# Designing an antibody Fv against nitrogen regulatory protein P-II

The target is nitrogen regulatory protein P-II from Planctomycetota: MKQVVAIIKPYLAEKVLDGLKRAPLEAIHVREVKGYGRQKSYLDQYGENEYSMAFLPKVEIVLWVDDLRVDEIVRKIVEVARTGRMGDGKIFVTSVDSFATIMEMGEQES

The starting Fv, numbered sequentially along its heavy (H:) and light (L:) chains, with target residues left unprefixed: VH: EVQLVQSGAEVKKPGSSVKVSCKASGYDFTYYVIHWVRQAPGQGLEWIGYIATFSRTAKYAQKFQGRVTLTSDKSTSTAYMELSSLRSEDTAVYYCARNLDFTAALGVWGQGTTVTVSS VL: DIQMTQSPSSLSASVGDRVTITCRASEHISDELSWYQQKPGKVPKLLIYNTDDLEEGVPSRFSGSGSGTDFTLTISSLQPEDVATYYCQHYEDSLLTFGQGTRLEIK

Here is the predicted structure of the unmutated complex.
Amino acid sequence: MKQVVAIIKPYLAEKVLDGLKRAPLEAIHVREVKGYGRQKSYLDQYGENEYSMAFLPKVEIVLWVDDLRVDEIVRKIVEVARTGRMGDGKIFVTSVDSFATIMEMGEQES
Amino acid sequence: EVQLVQSGAEVKKPGSSVKVSCKASGYDFTYYVIHWVRQAPGQGLEWIGYIATFSRTAKYAQKFQGRVTLTSDKSTSTAYMELSSLRSEDTAVYYCARNLDFTAALGVWGQGTTVTVSS
Amino acid sequence: DIQMTQSPSSLSASVGDRVTITCRASEHISDELSWYQQKPGKVPKLLIYNTDDLEEGVPSRFSGSGSGTDFTLTISSLQPEDVATYYCQHYEDSLLTFGQGTRLEIK
């Protein structure tokens, strides 16, 4: 089991999610976030006060998927979310050591 | 056109190792998984494992755990299977194969590489 | 580990016959079951994936069905070019497993 976290431009979120609709995911969560990164270095050219609130809207997609499928999930996200411009976002992949379905916890018999 | 082209036939002695290559073309190698499957003469298909290039994940059938190593080289779009401590029972045709999108179904197959282990 | 057992191991049938090949899993599995055709001297070819989805270019006389432990490949009207060995394949928890194969011949 792997966790994939994609931070992308908000206007591309629906297209990314549509591209993943047939993927056999364990779960998927979406939330609106604000952040900044290398974009802030470009924004500093326009004045500190205009960009002192340089946290920009992003969409965070967090999903869990079987190891076999991670590379294809990343491909689909990159194909949709990459514009070639600053702020296209980031993808993180981490291993999940343990997971369980809450309803099944406490049913320790085979 | 998606293609998988494998290295040529090999003749090996017991106790040695073999490394088979599988060169991919017609798609972005980084984002797909390569499976390895073998077939002994007159026998059925046997799954060996898979390698995923981006996530750097390799999985092996229990029978091959400890004897097989799957690797890939994204700069040449090539996957490799190395099988060590060869025995006569390892004589087979070795295939690489690529899955269909979001499935474990093997939609594209290499031509096969015959490995013969004899003393 | 999950084992896949095919039945029958071999069969002969006449052109135009309805042919059924069964694949049985040692425990309940998902619908991620595929069927392959391997003609003599050729590489395997995918026919059906996800139990009942027909691969592009495969004749409509091939169909798949099943769930749980029992899965079936059906050829509605056998053709001479269908002489091959047929394999089922299942995927569960990052592992693939092939059935032992069913050899199909024309009488």

All structures and outcomes here are computed predictions, not measurements.

## Mutant 1

H:A52R + H:K59D + L:Y91W is predicted to impair binding relative to the starting design. In CDR-H2, H:Lys59 forms a salt bridge with Asp67, and aspartate replaces that attraction with a like charge, a plausible cause. H:Arg52 reaches Asp67 and Asp71 but makes no salt bridge. In CDR-L3, L:Trp91 keeps the tyrosine's hydrogen bond to Asp66 and its packing on Leu68.

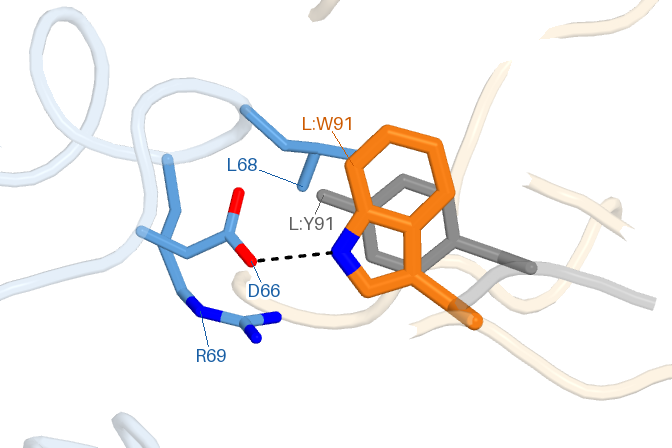
L:Y91W near Asp66, Leu68 and Arg69, with the old side chain gray, the new one orange and target residues blue. In every panel, a dashed line is a polar contact in that particular model; the text follows the consensus of the predictions, so the two can differ.

## Mutant 2

H:F54V + H:L100I + H:F102R ranks far lower. The complex cannot be modelled with confidence, so only the old contacts offer clues. H:Phe54 in CDR-H2 rests on Asp71 and Val74, and H:Phe102 in CDR-H3 on Ala23, Glu72 and Ile73, while H:Leu100 hardly meets the target. Removing both rings probably sacrifices important packing.

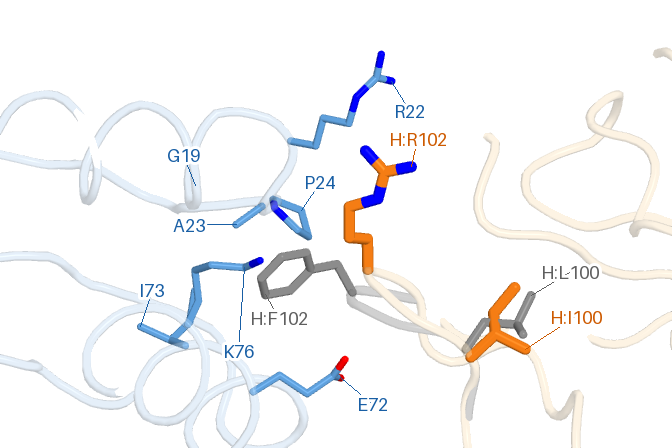
H:F102R and H:L100I, overlaid on the earlier pose near Ala23, Glu72 and Ile73.

## Mutant 3

L:D93N + L:S94N is predicted to strengthen binding and becomes the current lead. These CDR-L3 positions lie near the acidic pair Asp66 and Asp67. Where serine only grazes them, L:Asn94 packs against Asp67 and hydrogen-bonds to it. L:Asn93 makes little contact but removes a nearby negative charge. Either substitution could be responsible.

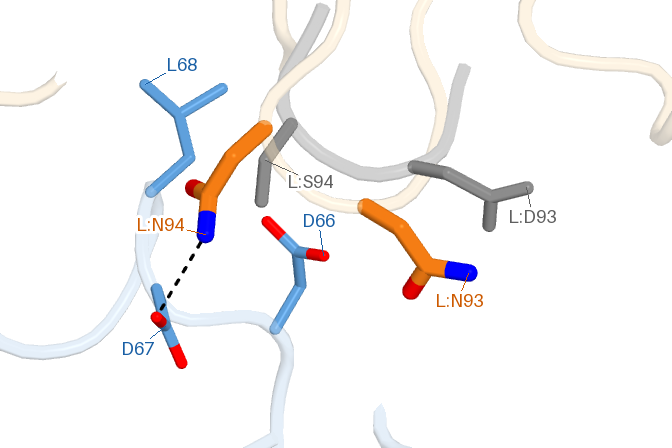
L:S94N and L:D93N beside Asp66, Asp67 and Leu68.

## Mutant 4

With H:A52G + H:F54L + L:Y91W, predicted binding is weaker than for the current lead. Glycine gives up the alanine's packing on Asp71, although H:Leu54 still covers the surface the phenylalanine touches. L:Trp91 keeps its hydrogen bond to Asp66 but no longer packs against it, and L:Asn94 loses its hold on Asp67. These losses around the acidic residues may add up.

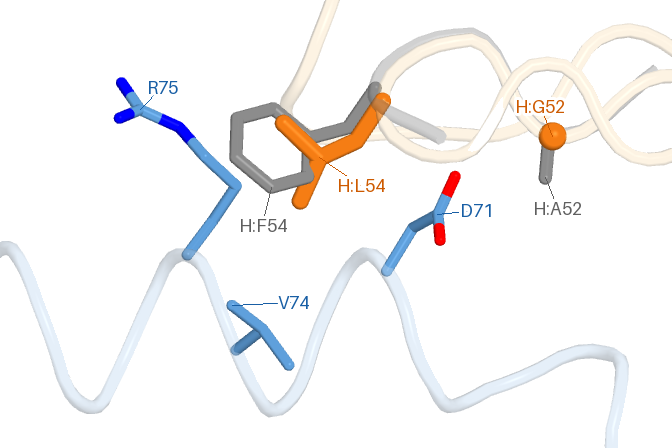
H:F54L and H:A52G with Asp71, Val74 and Arg75.

## Mutant 5

H:T30F + H:K59R + H:D101E is predicted to improve binding and takes over as the current lead. In CDR-H3, H:Asp101 pairs with Arg22, whereas the longer glutamate reaches Arg75 and Lys76 on the target helix. H:Arg59 preserves the salt bridge to Asp67.

In CDR-H1, H:Phe30 gives up the threonine's hydrogen bond to Arg75, but H:Tyr32 gains one, and H:Tyr31 forms a backbone hydrogen bond with Glu72. The gain may reflect this closer fit along the helix as a whole.

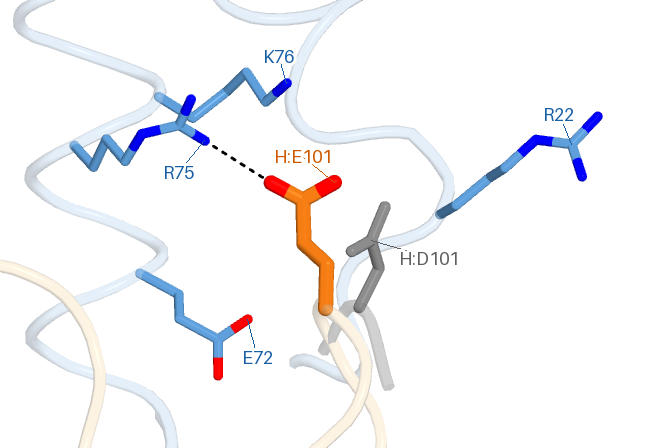
H:D101E among Arg22, Glu72, Arg75 and Lys76.

## Mutant 6

H:A52T + H:R56G + L:N94D ranks much lower. L:Asn94 hydrogen-bonds to the backbone of Asp67 and Leu68; here the aspartate loses those bonds and puts a negative charge beside Asp67. Positions H:52 and H:56 make little or no contact before or after, but a branched side chain and a flexible glycine could reshape CDR-H2. The blame cannot be assigned to one substitution.

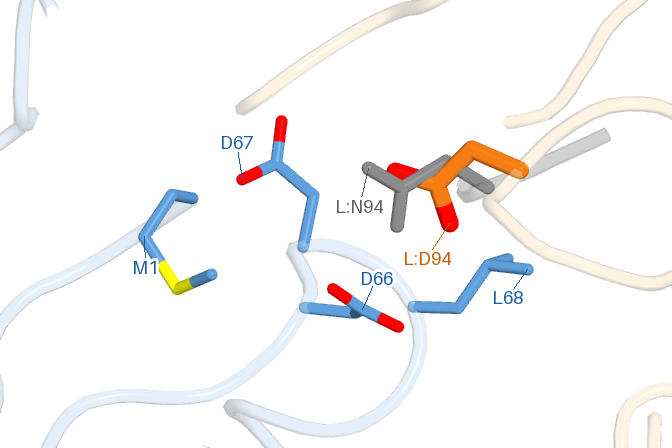
L:N94D near Asp66, Asp67 and Leu68.

## Mutant 7

Predicted binding is far weaker for H:H35R + H:F54Y + H:F102V, and no reliable pose emerges. In the current lead, H:Phe102 spans Ala23, Pro24, Glu72, Ile73 and Lys76, a surface that valine is probably too short to cover. The mutant also adds a hydroxyl to a ring lying against Val74 and Val93, and a long, charged side chain where H:His35 in CDR-H1 skims Leu68.

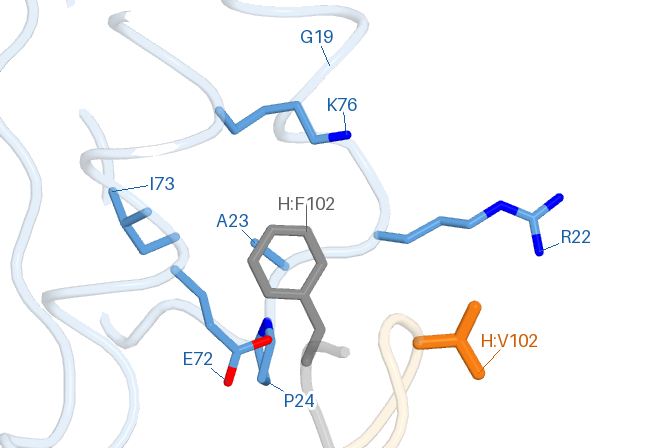
H:F102V, overlaid on the earlier pose near Ala23, Pro24, Ile73 and Lys76.

## Mutant 8

H:Y50N + H:N99W + L:Y91K is predicted to weaken binding. H:Tyr50 in CDR-H2 packs on Leu68 and hydrogen-bonds to its backbone, and the shorter asparagine does neither. L:Lys91 gains a salt bridge with Asp66 but brings positive charge close to Arg69. In CDR-H3, H:Trp99 adds packing and retains the hydrogen bond to Glu72. These gains apparently fail to offset losing the tyrosines around Leu68.

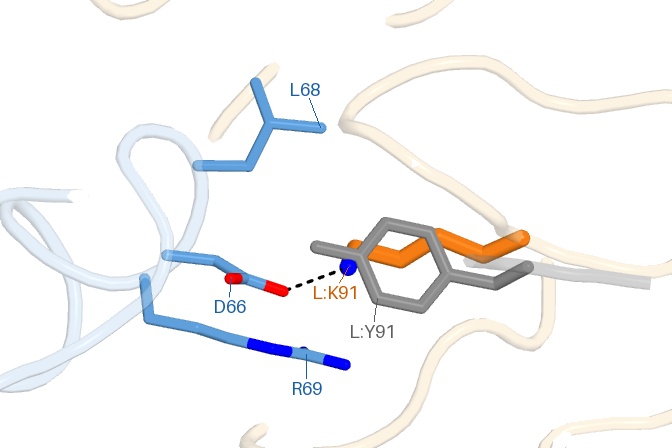
L:Y91K with Asp66, Leu68 and Arg69.

## Mutant 9

H:F54Y + H:L100S + L:N94R ranks far below the current lead. H:Tyr54 shifts from Val74 and Val93 toward Arg75, perhaps because its hydroxyl suits the nonpolar patch poorly. L:Arg94 trades the asparagine's backbone hydrogen bonds for a salt bridge with Asp67, and H:Ser100 makes no lasting contact. CDR-H1 also loses the contacts gained in mutant 5. A new salt bridge need not compensate for a disturbed fit.

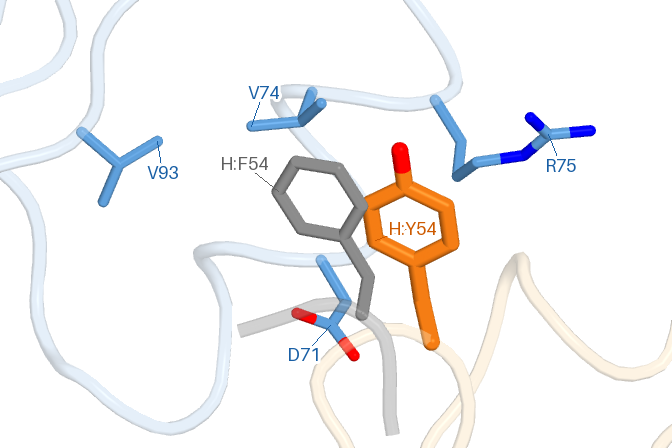
H:F54Y near Asp71, Val74, Arg75 and Val93.

## Mutant 10

H:Y31F + H:A52G + H:E101D leaves predicted binding about the same, so the current lead stays. H:Phe31 reproduces the tyrosine's packing on Val74 and Arg75, suggesting that the hydroxyl is dispensable. Position H:52 remains marginal. H:Asp101 keeps the salt bridge to Arg75 but loses Lys76, which cautions against crediting glutamate alone for mutant 5.

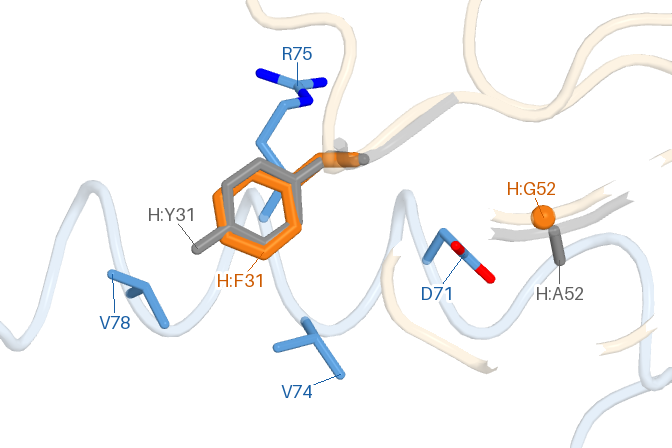
H:Y31F and H:A52G with Asp71, Val74 and Arg75.

## Mutant 11

H:Y50K + H:S55L + L:N94H is predicted to impair binding severely, and its pose is too uncertain to interpret. All the replaced residues form hydrogen bonds in the current lead: H:Tyr50 and L:Asn94 to the target backbone around Leu68, and H:Ser55 in CDR-H2 to Asp71. Such bonds depend on precise geometry, which these replacements probably cannot reproduce.

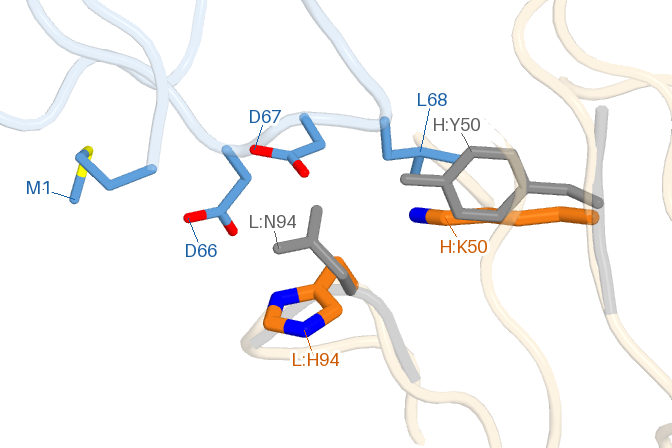
L:N94H and H:Y50K, overlaid on the earlier pose near Asp66, Asp67 and Leu68.

## Mutant 12

With H:S55R + H:E101H, predicted binding is much weaker. H:Arg55 forms salt bridges with Asp67 and Asp71, but replaces the serine's compact hydrogen bond and approaches the positive Lys2. H:His101 hydrogen-bonds to Glu72 while giving up the bridges to Arg75 and Lys76. CDR-H1 loses contacts too, so the bulkier arginine, the missing acid or both may unsettle the fit along the helix.

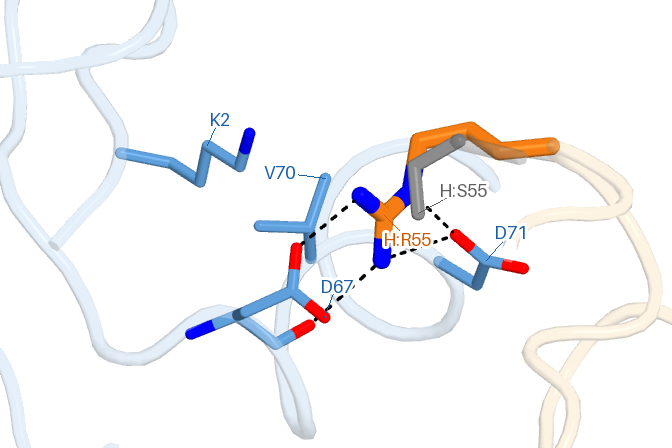
H:S55R among Lys2, Asp67, Val70 and Asp71.

## Mutant 13

H:T53H + L:I29L + L:N94D ranks higher and becomes the current lead. H:His53 in CDR-H2 keeps the backbone hydrogen bond to Asp71, L:Leu29 in CDR-L1 stays off the target, and H:Tyr50 gains packing on Asp67. Unlike in mutant 6, L:Asp94 retains the bonds to the backbone of Asp67 and Leu68, despite the neighbouring acids. Its fit therefore seems to depend on the accompanying substitutions. The contacts do not clearly explain the gain.

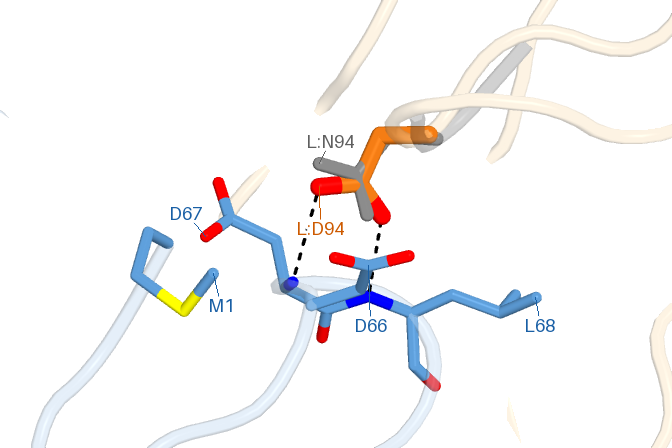
L:N94D beside Asp66, Asp67 and Leu68.

## Mutant 14

H:A52G + H:A104L is predicted to weaken binding. In CDR-H3, leucine packs against Leu68 and Arg69, which alanine only brushes. However, H:Tyr50 loses its hydrogen bond to the Leu68 backbone, and both it and H:Thr57 lose packing on Asp67. Since H:A52G is tolerated in mutant 10, crowding by the leucine is the likelier explanation.

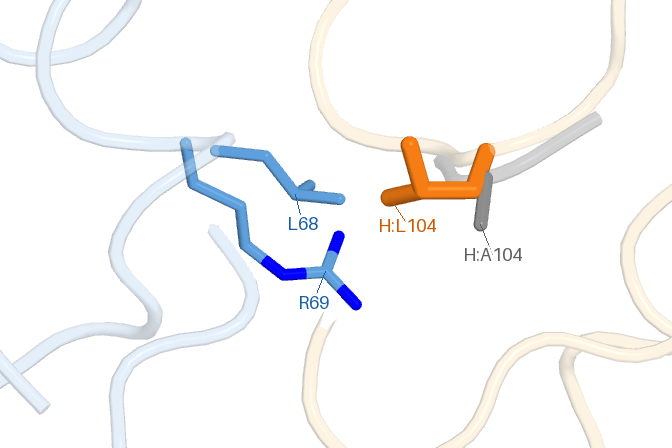
H:A104L next to Leu68 and Arg69.

## Mutant 15

H:Y31D + H:S55V + H:F102L ranks far lower. H:Asp31 gains a salt bridge with Arg75 but loses the ring's packing on Asp71 and Val74, along with the backbone bond to Glu72. H:Val55 touches Val70 but has no hydroxyl to offer Asp71. H:Leu102 keeps most of the phenylalanine's contacts but no longer reaches Ile73. Each loss may contribute.

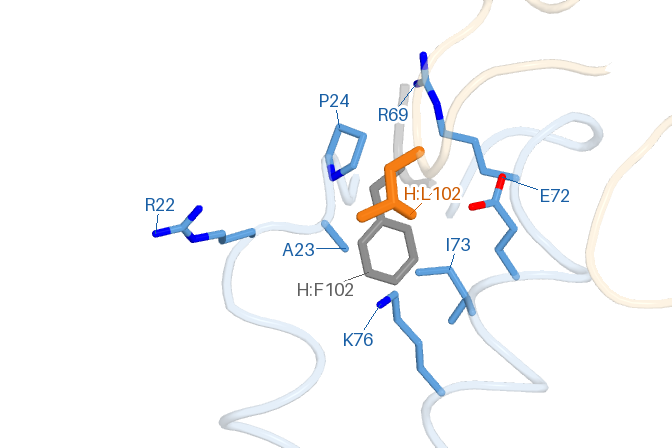
H:F102L with Ala23, Pro24, Glu72, Ile73 and Lys76.

## Mutant 16

Predicted binding is essentially unchanged by H:Y31F + H:L100Y, which is not carried forward. Phenylalanine again preserves the contacts of H:Tyr31, and H:Tyr100 merely grazes Glu72, as leucine does. The ring appears to be what counts at H:31, while extra bulk at H:100 finds little to engage.

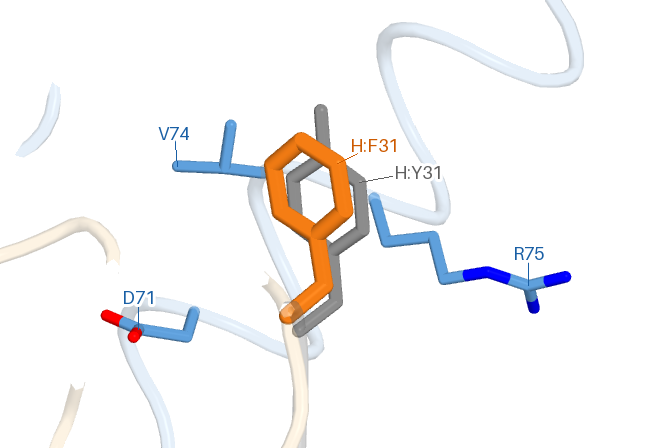
H:Y31F against Asp71, Val74 and Arg75.

## Mutant 17

H:S55D + L:D94G is predicted to impair binding. H:Asp55 gains a salt bridge with Lys2 but loses the side-chain hydrogen bond to Asp71. Glycine at L:94 removes a like charge, yet also removes the packing and the bonds to the backbone of Asp67 and Leu68. The lost hydrogen bonds seem to outweigh the better charge pairing.

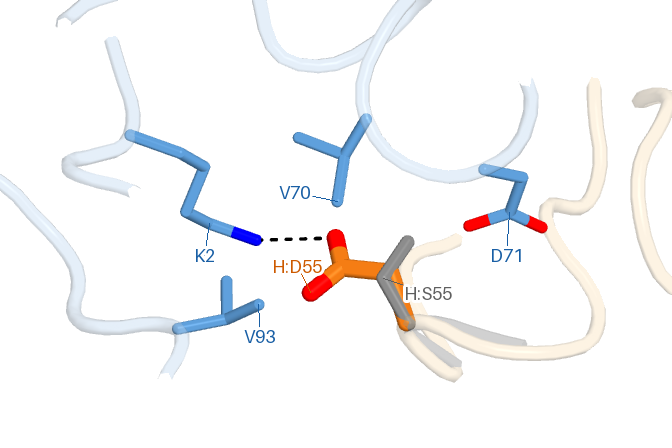
H:S55D near Lys2, Val70 and Asp71.

## The final design

Mutant 13 is the best design overall, ranking far above the start with a confidently predicted interface. It carries H:T30F + H:T53H + H:K59R + H:D101E + L:I29L + L:D93N + L:S94D.

Its sequence is: VH: EVQLVQSGAEVKKPGSSVKVSCKASGYDFFYYVIHWVRQAPGQGLEWIGYIAHFSRTARYAQKFQGRVTLTSDKSTSTAYMELSSLRSEDTAVYYCARNLEFTAALGVWGQGTTVTVSS VL: DIQMTQSPSSLSASVGDRVTITCRASEHLSDELSWYQQKPGKVPKLLIYNTDDLEEGVPSRFSGSGSGTDFTLTISSLQPEDVATYYCQHYENDLLTFGQGTRLEIK

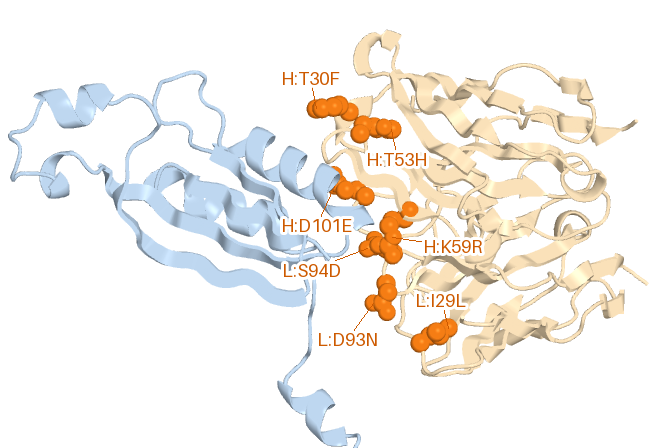
The final complex, with the target pale blue, the binder pale orange and side chains that differ from the start as orange spheres.

## What the predictions favor

The interface centres on the target stretch from Asp66 to Lys76, most of it helical. Because the substitutions come in groups, preferences at single positions are inferences.

The predictions favor aromatic packing: phenylalanine at H:102 against Ala23, Pro24 and Ile73, phenylalanine at H:54 and either tyrosine or phenylalanine at H:31 against Val74, and tyrosines at H:50 and L:91 around Leu68. Small polar side chains suit the hydrogen-bonding sites, with serine at H:55 for Asp71, asparagine at H:99 for Glu72, and asparagine or aspartate at L:94, provided it reaches the backbone of Asp67 and Leu68. The favored charges are a base at H:59 for Asp67, an acid at H:101 for Arg75 or Lys76, and the unchanged L:Glu32 for Arg69.

Avoid shrinking H:102 or H:50, enlarging H:55 or H:104, and placing an acid at H:59. Above all, the predictions discourage trading close packing or well-placed hydrogen bonds for a new salt bridge.